Side-chain swaps in a nanobody against Oxiana weak toxin

The starting design was a 121-residue nanobody (VHH), modelled with all three CDR loops and part of its framework against the strands and loops of Oxiana weak toxin from Naja. The structures and all effects on binding came from a structure prediction model, so they are presumably sensible estimates, but none was measured.

Toxin sequence: LTCLICPEKYCNKVHTCRNGEKICFKKFDQRKLLGKRYIRGCAATCPEAKPREIVECCSTDKCNH

Starting nanobody: EVQLVESGGGLVQPGGSLRLSCAASGRTSSILINGWFRQAPGKGRELVASILVSNGVTYYPDSVEGRFTISRDNAKRMVYLQMNSLRAEDTAVYYCAARVRLPDGRHEMYWGQGTQVTVSS

The predicted pose of the binder on its target:
């Protein structure tokens, strides 16, 4: 599985996930609605969202655009 | 696509109140966050309220906390901004905004045309 890892809206940098990491995620903060920076990566399970955070998860290569 | 149309702006005295409305149409089920922004002359656009569609959690910057309230009416596809205790520094064009999830997972921002709010004696 490969996931996008850049913080930018349009991301072309990828990371090969480690054993046991089966999902890609993308997080962003509702306080930064214009969303210039994301937190993207690999994880074993979908990370829990903090109160003002949206987390989106997917399981195909580079799906976390 | 999402279309947003603001209404309710106008002239108000300091200490007064206004309620802004935003009518949403189109693919509104894909909206993740509704927000209100404002832009004063010579300044950048600033977030003044947001609400997560999924759980109703709101956010306000310190400059408006306790005076402004964002709310949604899902059945009517409406978003509101109640503005109380208005000050001259609240004078700006106010924009309704929506962050929408596209089919490919990317997000886009949609904006209304803006409505002028003027706080003056």
């Amino acid at each position: 599985l490969t996931c996008l890892i850049c913080p930018e809206k349009y991301c072309n940098k990828v990371h090969t996930c480690r054993n046991g990491e089966k999902i890609c995620f993308k997080k962003f903060d509702q306080r930064k609605l214009l969303g210039k920076r994301y937190i993207r990566g690999c994880a074993a399970t979908c990370p829990e969202a903090k109160p003002r955070e949206i987390v989106e998860c997917c399981s195909t290569d580079k799906c976390n655009h | 696509e999402v279309q947003l149309v603001e209404s309710g702006g106008g002239l108000v005295q300091p200490g007064g109140s206004l309620r802004l409305s935003c009518a949403a149409s189109g693919r509104t089920s894909s909206i993740l966050i509704n927000g209100w922004f404002r832009q004063a002359p010579g300044k950048g656009r600033e977030l003044v309220a947001s609400i997560l569609v999924s759980n109703g959690v709101t956010y306000y910057p310190d400059s408006v906390e306790g005076r402004f309230t964002i709310s949604r009416d899902n059945a009517k596809r409406m978003v509101y901004l109640q503005m109380n205790s208005l000050r001259a520094e609240d004078t700006a064009v106010y924009y309704c905004a929506a962050r929408v999830r596209l089919p490919d997972g990317r997000h886009e921002m949609y904006w209304g045309q803006g409505t002028q709010v003027t706080v003056s004696s």

Numbering is sequential along each chain, not by an antibody scheme, and residues belong to the nanobody unless assigned to the toxin. CDR2 gathered around toxin Q30, while I33 in CDR1 lay against toxin F28, Q30, L33 and I54. Framework residues F37 and W111 covered toxin L34, and CDR3 made salt bridges from R101 to toxin E56 and from E108 to toxin K9. Each step applied script-chosen swaps to the incumbent, the best design up to that point.

Step 1, H107P+E108Q, changed CDR3, where the histidine hydrogen-bonded to toxin E56 and the glutamate paired with toxin K9. The variant ranked far worse. It could not be placed reliably, but proline cannot donate a hydrogen bond and glutamine has no charge, so both links may have suffered.

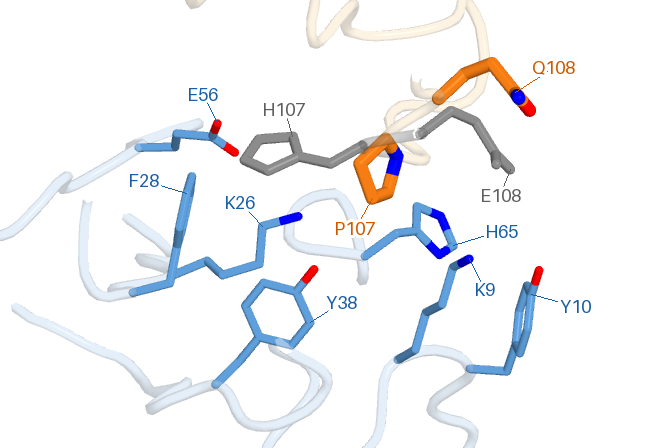
H107P+E108Q near toxin K9 and E56, with old side chains gray, new ones orange and toxin residues blue. Throughout, dashed lines are the polar contacts of just the one model drawn; the text counts only contacts that most of the models share.

Step 2, V57S+G105S+R106G, replaced two residues with backbone hydrogen bonds, V57 to toxin Q30 and G105 to toxin K26, and an arginine resting on toxin H65. The result was a predicted loss. The binding geometry became uncertain, perhaps because moving a glycine altered the CDR3 turn.

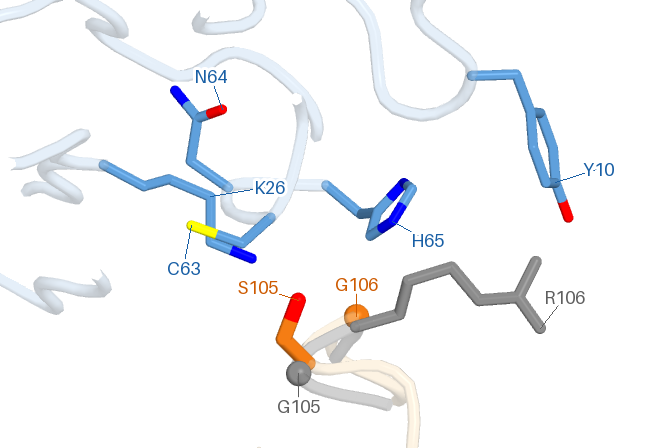
G105S+R106G near toxin K26 and H65.

In step 3, S50L+G105D+R106T changed the same CDR3 pair along with the CDR2 serine that hydrogen-bonded to toxin Q30. This was a much poorer predicted binder. No trustworthy arrangement emerged, leaving crowding at position 50 and strain in the turn as possibilities.

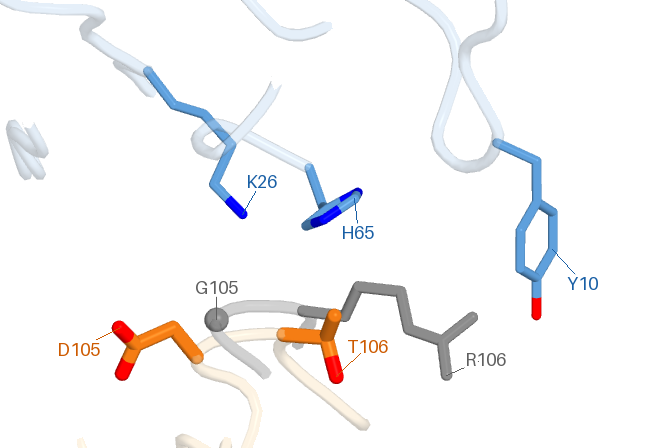
G105D+R106T near toxin K26 and H65, laid onto the earlier design's pose.

Step 4, I33L+S54R, altered the isoleucine lying on toxin F28, Q30, L33 and I54, and a CDR2 serine with no lasting partner. It ranked better and became the incumbent. The new leucine touched only toxin Q30 and L33, while R54 hydrogen-bonded to the backbone of toxin K50 and E53. S50 added a backbone bond to toxin Q30, although R99 and M109 stopped packing against toxin L33. Arginine's reach toward backbone carbonyls plausibly helped, but neither swap was tested alone.

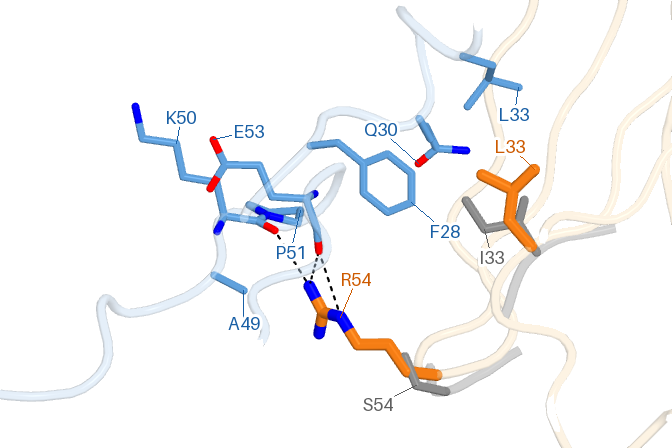
I33L+S54R with toxin Q30, L33, K50 and E53.

Step 5, L33Y+Y59V, exchanged that leucine and a CDR2 tyrosine lying along toxin Q30 and R31. The predicted loss was large. Y33 met toxin F28 instead of toxin Q30 and L33, V59 kept the tyrosine's partners, and backbone bonds between S50 and toxin Q30 disappeared. A ring at position 33 may have disturbed the fit around that glutamine.

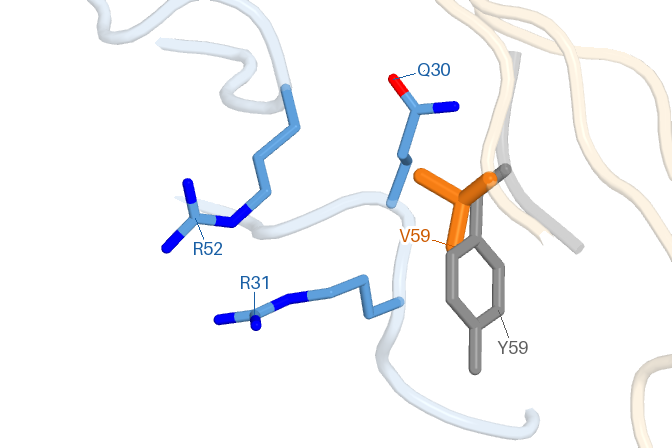
Y59V beside toxin Q30, R31 and R52.

Step 6, S50Y+R54Y, replaced the serine bonded to toxin Q30 and the arginine bonded to the backbone of toxin K50 and E53. The pair was predicted to be very harmful. No dependable complex was obtained; tyrosine may be too large for position 50 and a poor substitute for arginine's several hydrogen-bond donors.

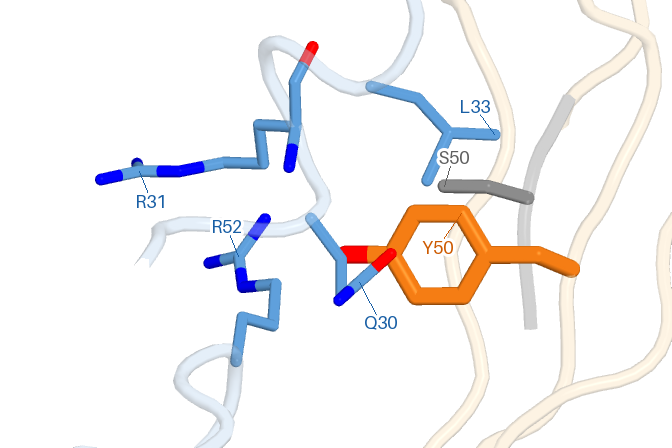
S50Y near toxin Q30, R31 and L33.

Step 7 was T58R+R99L+D104S. T58 only grazed toxin Q30 and R52, as D104 did toxin H65. R99 in CDR3 lay on toxin F28 and hydrogen-bonded to toxin Y38 and the toxin L33 backbone, close to toxin R37. The variant was a better predicted binder, and all three swaps were carried forward. L99 kept the contact with toxin F28, H107 shifted its packing from toxin K26 to toxin Y38, and R58 and S104 stayed peripheral. Relief of repulsion from toxin R37 may have outweighed the lost hydrogen bonds.

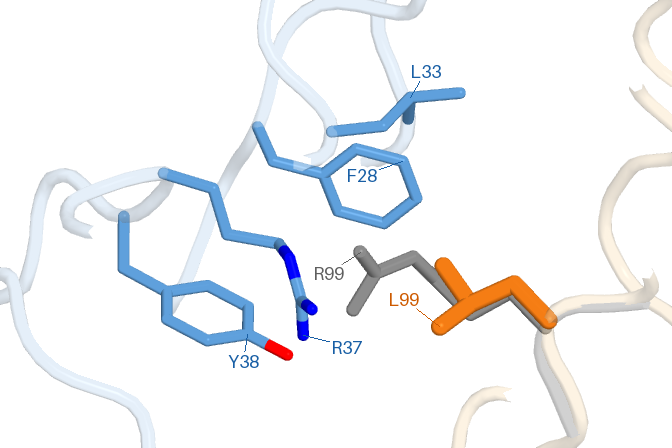
R99L among toxin F28, R37 and Y38.

In step 8, H107D+E108R changed a histidine touching toxin F28, Y38 and E56, and reversed the charge facing toxin K9. It ranked worse. D107 formed a salt bridge with toxin K26 and held toxin Y38 but lost its other partners, while R108 found none. The new ion pair apparently did not repay those losses.

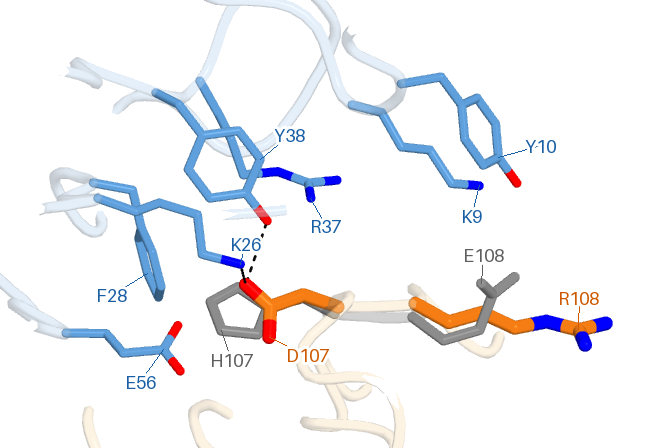
H107D+E108R with toxin K9, K26, Y38 and E56.

Step 9, S50D+L99V+R101G, involved the residues contacting toxin Q30, F28 and E56, respectively. A large predicted loss followed. The model settled on no clear pose, though glycine could not have kept the salt bridge, and burying an aspartate was probably costly.

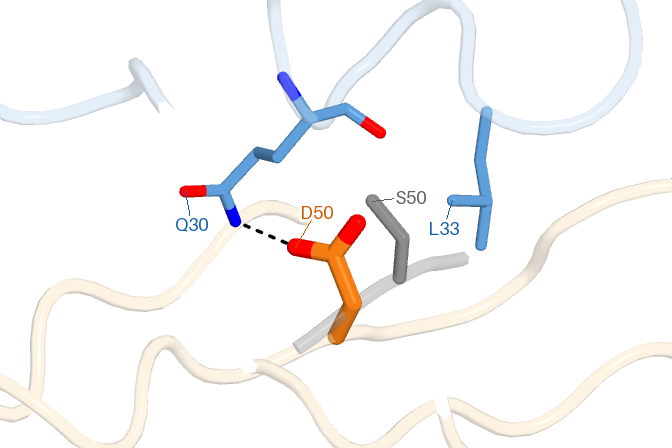
S50D beside toxin Q30 and L33.

Step 10 was N55T+G105R+E108F. N55 hydrogen-bonded to the backbone of toxin P51, G105 bonded to toxin K26, and E108 paired with toxin K9. The combination was predicted to be harmful. R105 kept the backbone bond and reached toxin C58 and C63, but T55 and F108 were disengaged and R54 lost its hydrogen bonds. Extra packing seemingly could not replace these polar links.

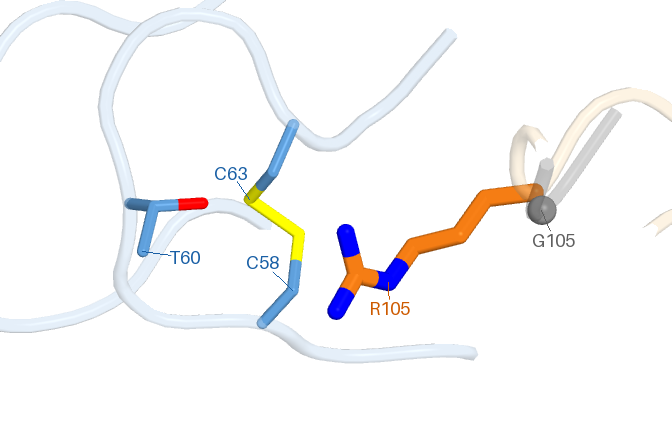
G105R near toxin C58, T60 and C63.

Step 11, L32W+L33Y, enlarged two CDR1 leucines, the first brushing toxin E56 and the second lying on toxin Q30 and L33. It ranked far worse. W32 packed against toxin I54 and E56, and Y33 kept the leucine's partners, but framework F37 and L47 lost toxin L33. As in step 5, added bulk may have displaced neighboring contacts.

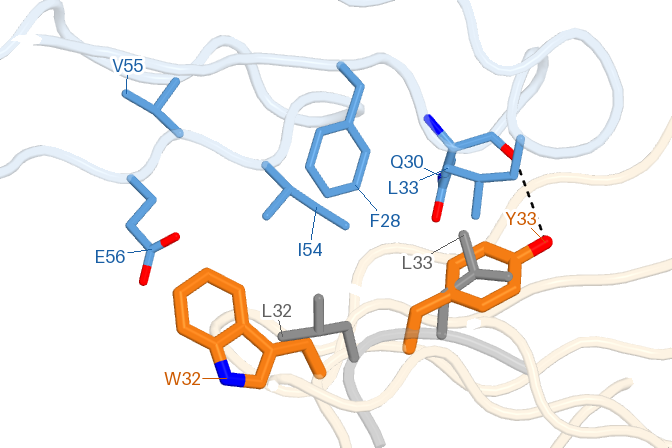
L32W+L33Y with toxin Q30, L33, I54 and E56.

Step 12 combined L52M+V57T+R101Y. L52 sat among toxin Q30, R52 and I54, V57 contacted toxin Q30 and P51, and R101 paired with toxin E56. The variant was a far poorer predicted binder. M52 retained only toxin Q30, T57 hardly engaged, R54 lost its hydrogen bonds, and Y101 touched toxin E56 without a complementary charge. A loosened CDR2 and the missing salt bridge could both have contributed.

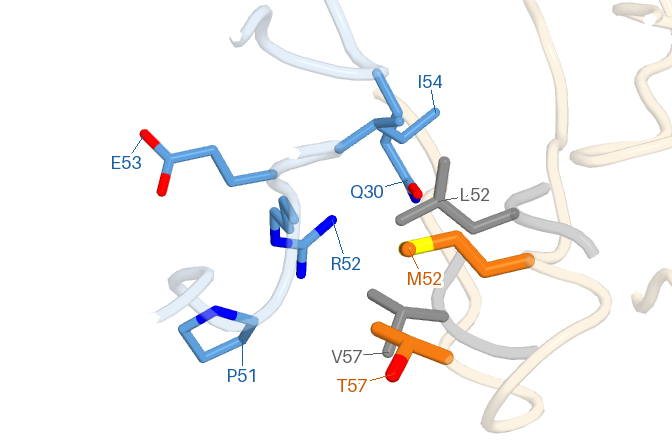
L52M+V57T near toxin Q30, P51, R52 and I54.

Step 13, L32N+L33F+L52I, replaced the leucine skimming toxin E56 and the two packed around toxin Q30. This was predicted to be strongly harmful. N32 stayed marginal, F33 kept the same partners, and I52 lost toxin I54. F37 and L47 again parted from toxin L33, suggesting that an aromatic residue at position 33 hinders framework packing.

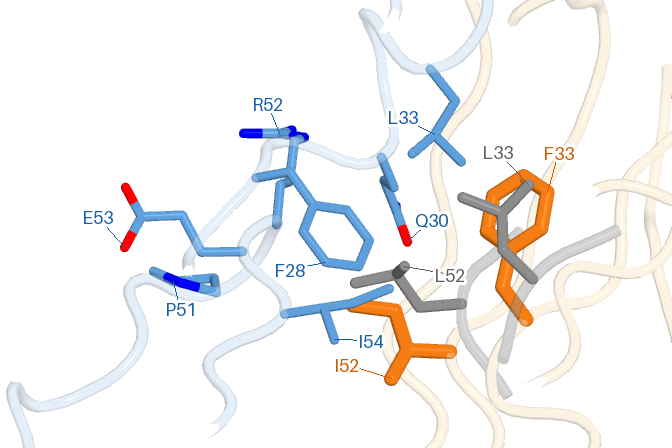
L33F+L52I with toxin Q30, L33, R52 and I54.

Step 14, L33I+R54I+R58T, restored two starting residues near toxin Q30 and replaced the arginine contacting toxin K50, E53 and I54. It ranked worse. I33 regained toxin F28 and I54, and T58 remained peripheral, but the nanobody's I54 made no stable contact. Losing arginine's hydrogen bonds was a likely cause, despite the wider contacts at position 33.

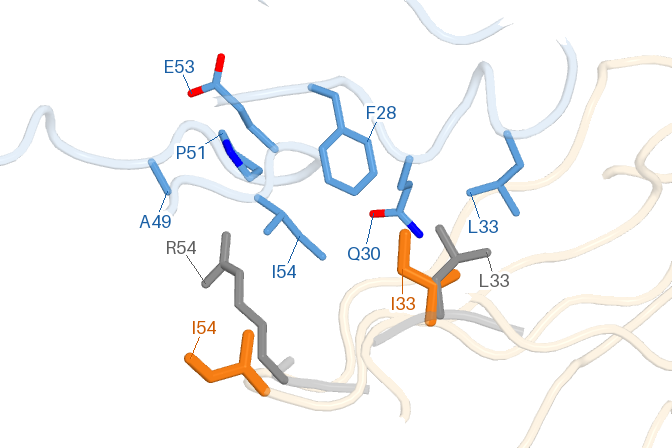
L33I+R54I with toxin F28, Q30, E53 and I54.

In step 15, L33N+R101G changed the leucine against toxin Q30 and L33 and the arginine paired with toxin E56. The outcome was a heavy predicted loss. Contacts could not be assigned with confidence, but hydrophobic packing and charge pairing were presumably weakened together.

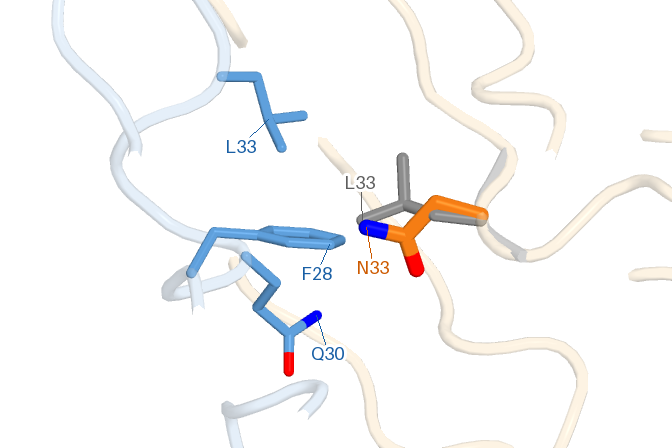
L33N near toxin F28, Q30 and L33, laid onto the earlier design's pose.

Step 16, R54E+H107V, exchanged the arginine bonded to the toxin backbone and the histidine among toxin F28, Y38 and E56. It ranked much worse. E54 had no persistent partner, and V107 made only a backbone hydrogen bond with toxin R37. Glutamate cannot donate to carbonyls and valine lacks histidine's polar ring, so both sites probably suffered.

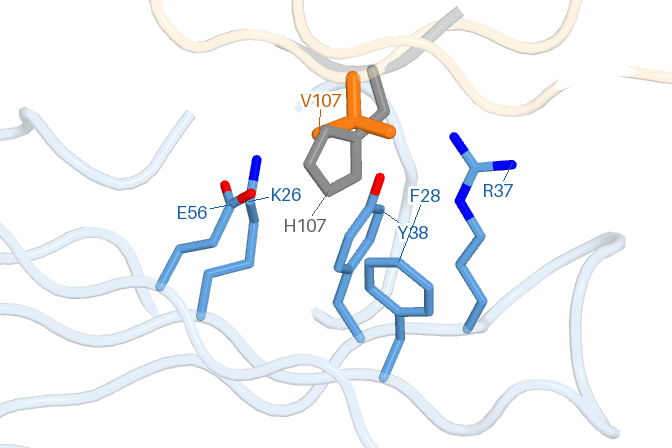
H107V among toxin F28, R37, Y38 and E56.

Step 17, L32F+Y59I, altered the leucine at the edge of toxin E56 and the tyrosine along toxin Q30 and R31. It gave a poorer predicted binder. F32 reached toxin F28 and I54, and I59 added toxin R52, while R54 lost its bond to toxin K50. These contacts did not clearly explain the result.

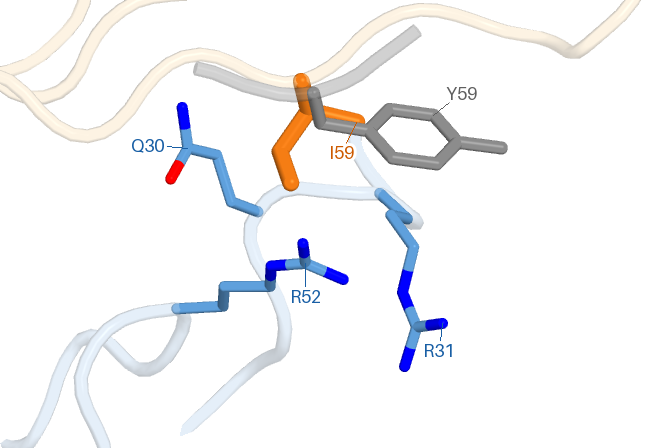
Y59I beside toxin Q30, R31 and R52.

Step 18, S30G+S50P+S104R, replaced three serines: S30 had no regular contact, S50 hydrogen-bonded to toxin Q30, and S104 skimmed toxin H65. It brought a predicted gain and became the incumbent. P50 packed against toxin Q30 in place of the hydrogen bonds, G30 stayed free, and R104 only brushed toxin C63 and H65. Compact, rigid proline may fit where leucine, tyrosine and aspartate seemingly did not, although its contribution was not isolated.

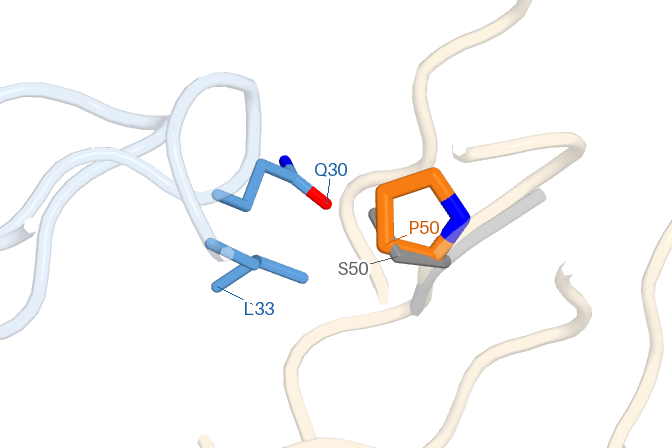
S50P beside toxin Q30 and L33.

Step 19, I51V+L99F+R106N, changed an isoleucine marginally near toxin Q30, the leucine on toxin F28 and the arginine on toxin H65. It ranked far worse. V51 remained marginal, N106 scarcely reached the toxin, and F99 touched toxin F28 and Y38 while H107 lost its hold on that tyrosine. The larger ring may have competed with the histidine for space.

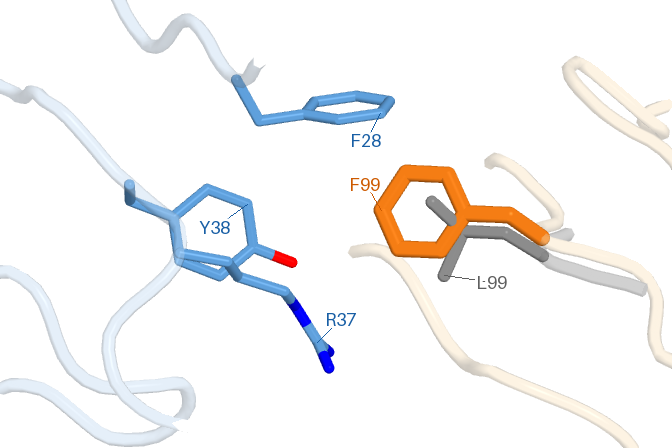
L99F among toxin F28, R37 and Y38.

The best design was the one from step 18, which ranked far better than the start and had a confidently predicted interface. It carried S30G+I33L+S50P+S54R+T58R+R99L+D104R.

Final nanobody: EVQLVESGGGLVQPGGSLRLSCAASGRTSGILLNGWFRQAPGKGRELVAPILVRNGVRYYPDSVEGRFTISRDNAKRMVYLQMNSLRAEDTAVYYCAALVRLPRGRHEMYWGQGTQVTVSS

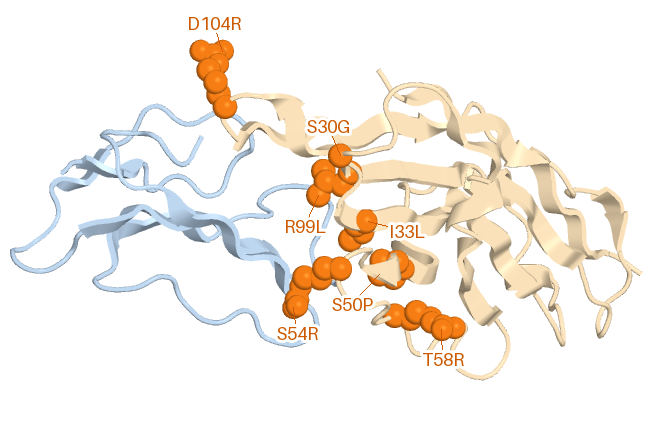
The final complex, with the toxin pale blue, the nanobody pale orange and side chains that differ from the start as orange spheres.

Because swaps always came in groups, preferences at single positions are inferences. The predictions favored close packing around toxin Q30 by L33, P50, L52 and Y59, with a backbone bond from V57 and with framework F37, L47 and W111 covering toxin R31, L33 and L34. Beside this core they favored hydrogen-bond donors, R54 and N55, facing the backbone of toxin K50, P51 and E53. In CDR3 they favored a medium-sized, uncharged leucine at 99 against toxin F28, histidine at 107 between toxin Y38 and E56, G105 and R106 by toxin K26 and H65, and complementary charges, R101 for toxin E56 and E108 for toxin K9. They argued against aromatic rings at 32, 33 and 99, bulky or acidic residues at 50, a positive charge next to toxin R37, and trading the salt bridges or the hydrogen bonds of R54 for additional packing.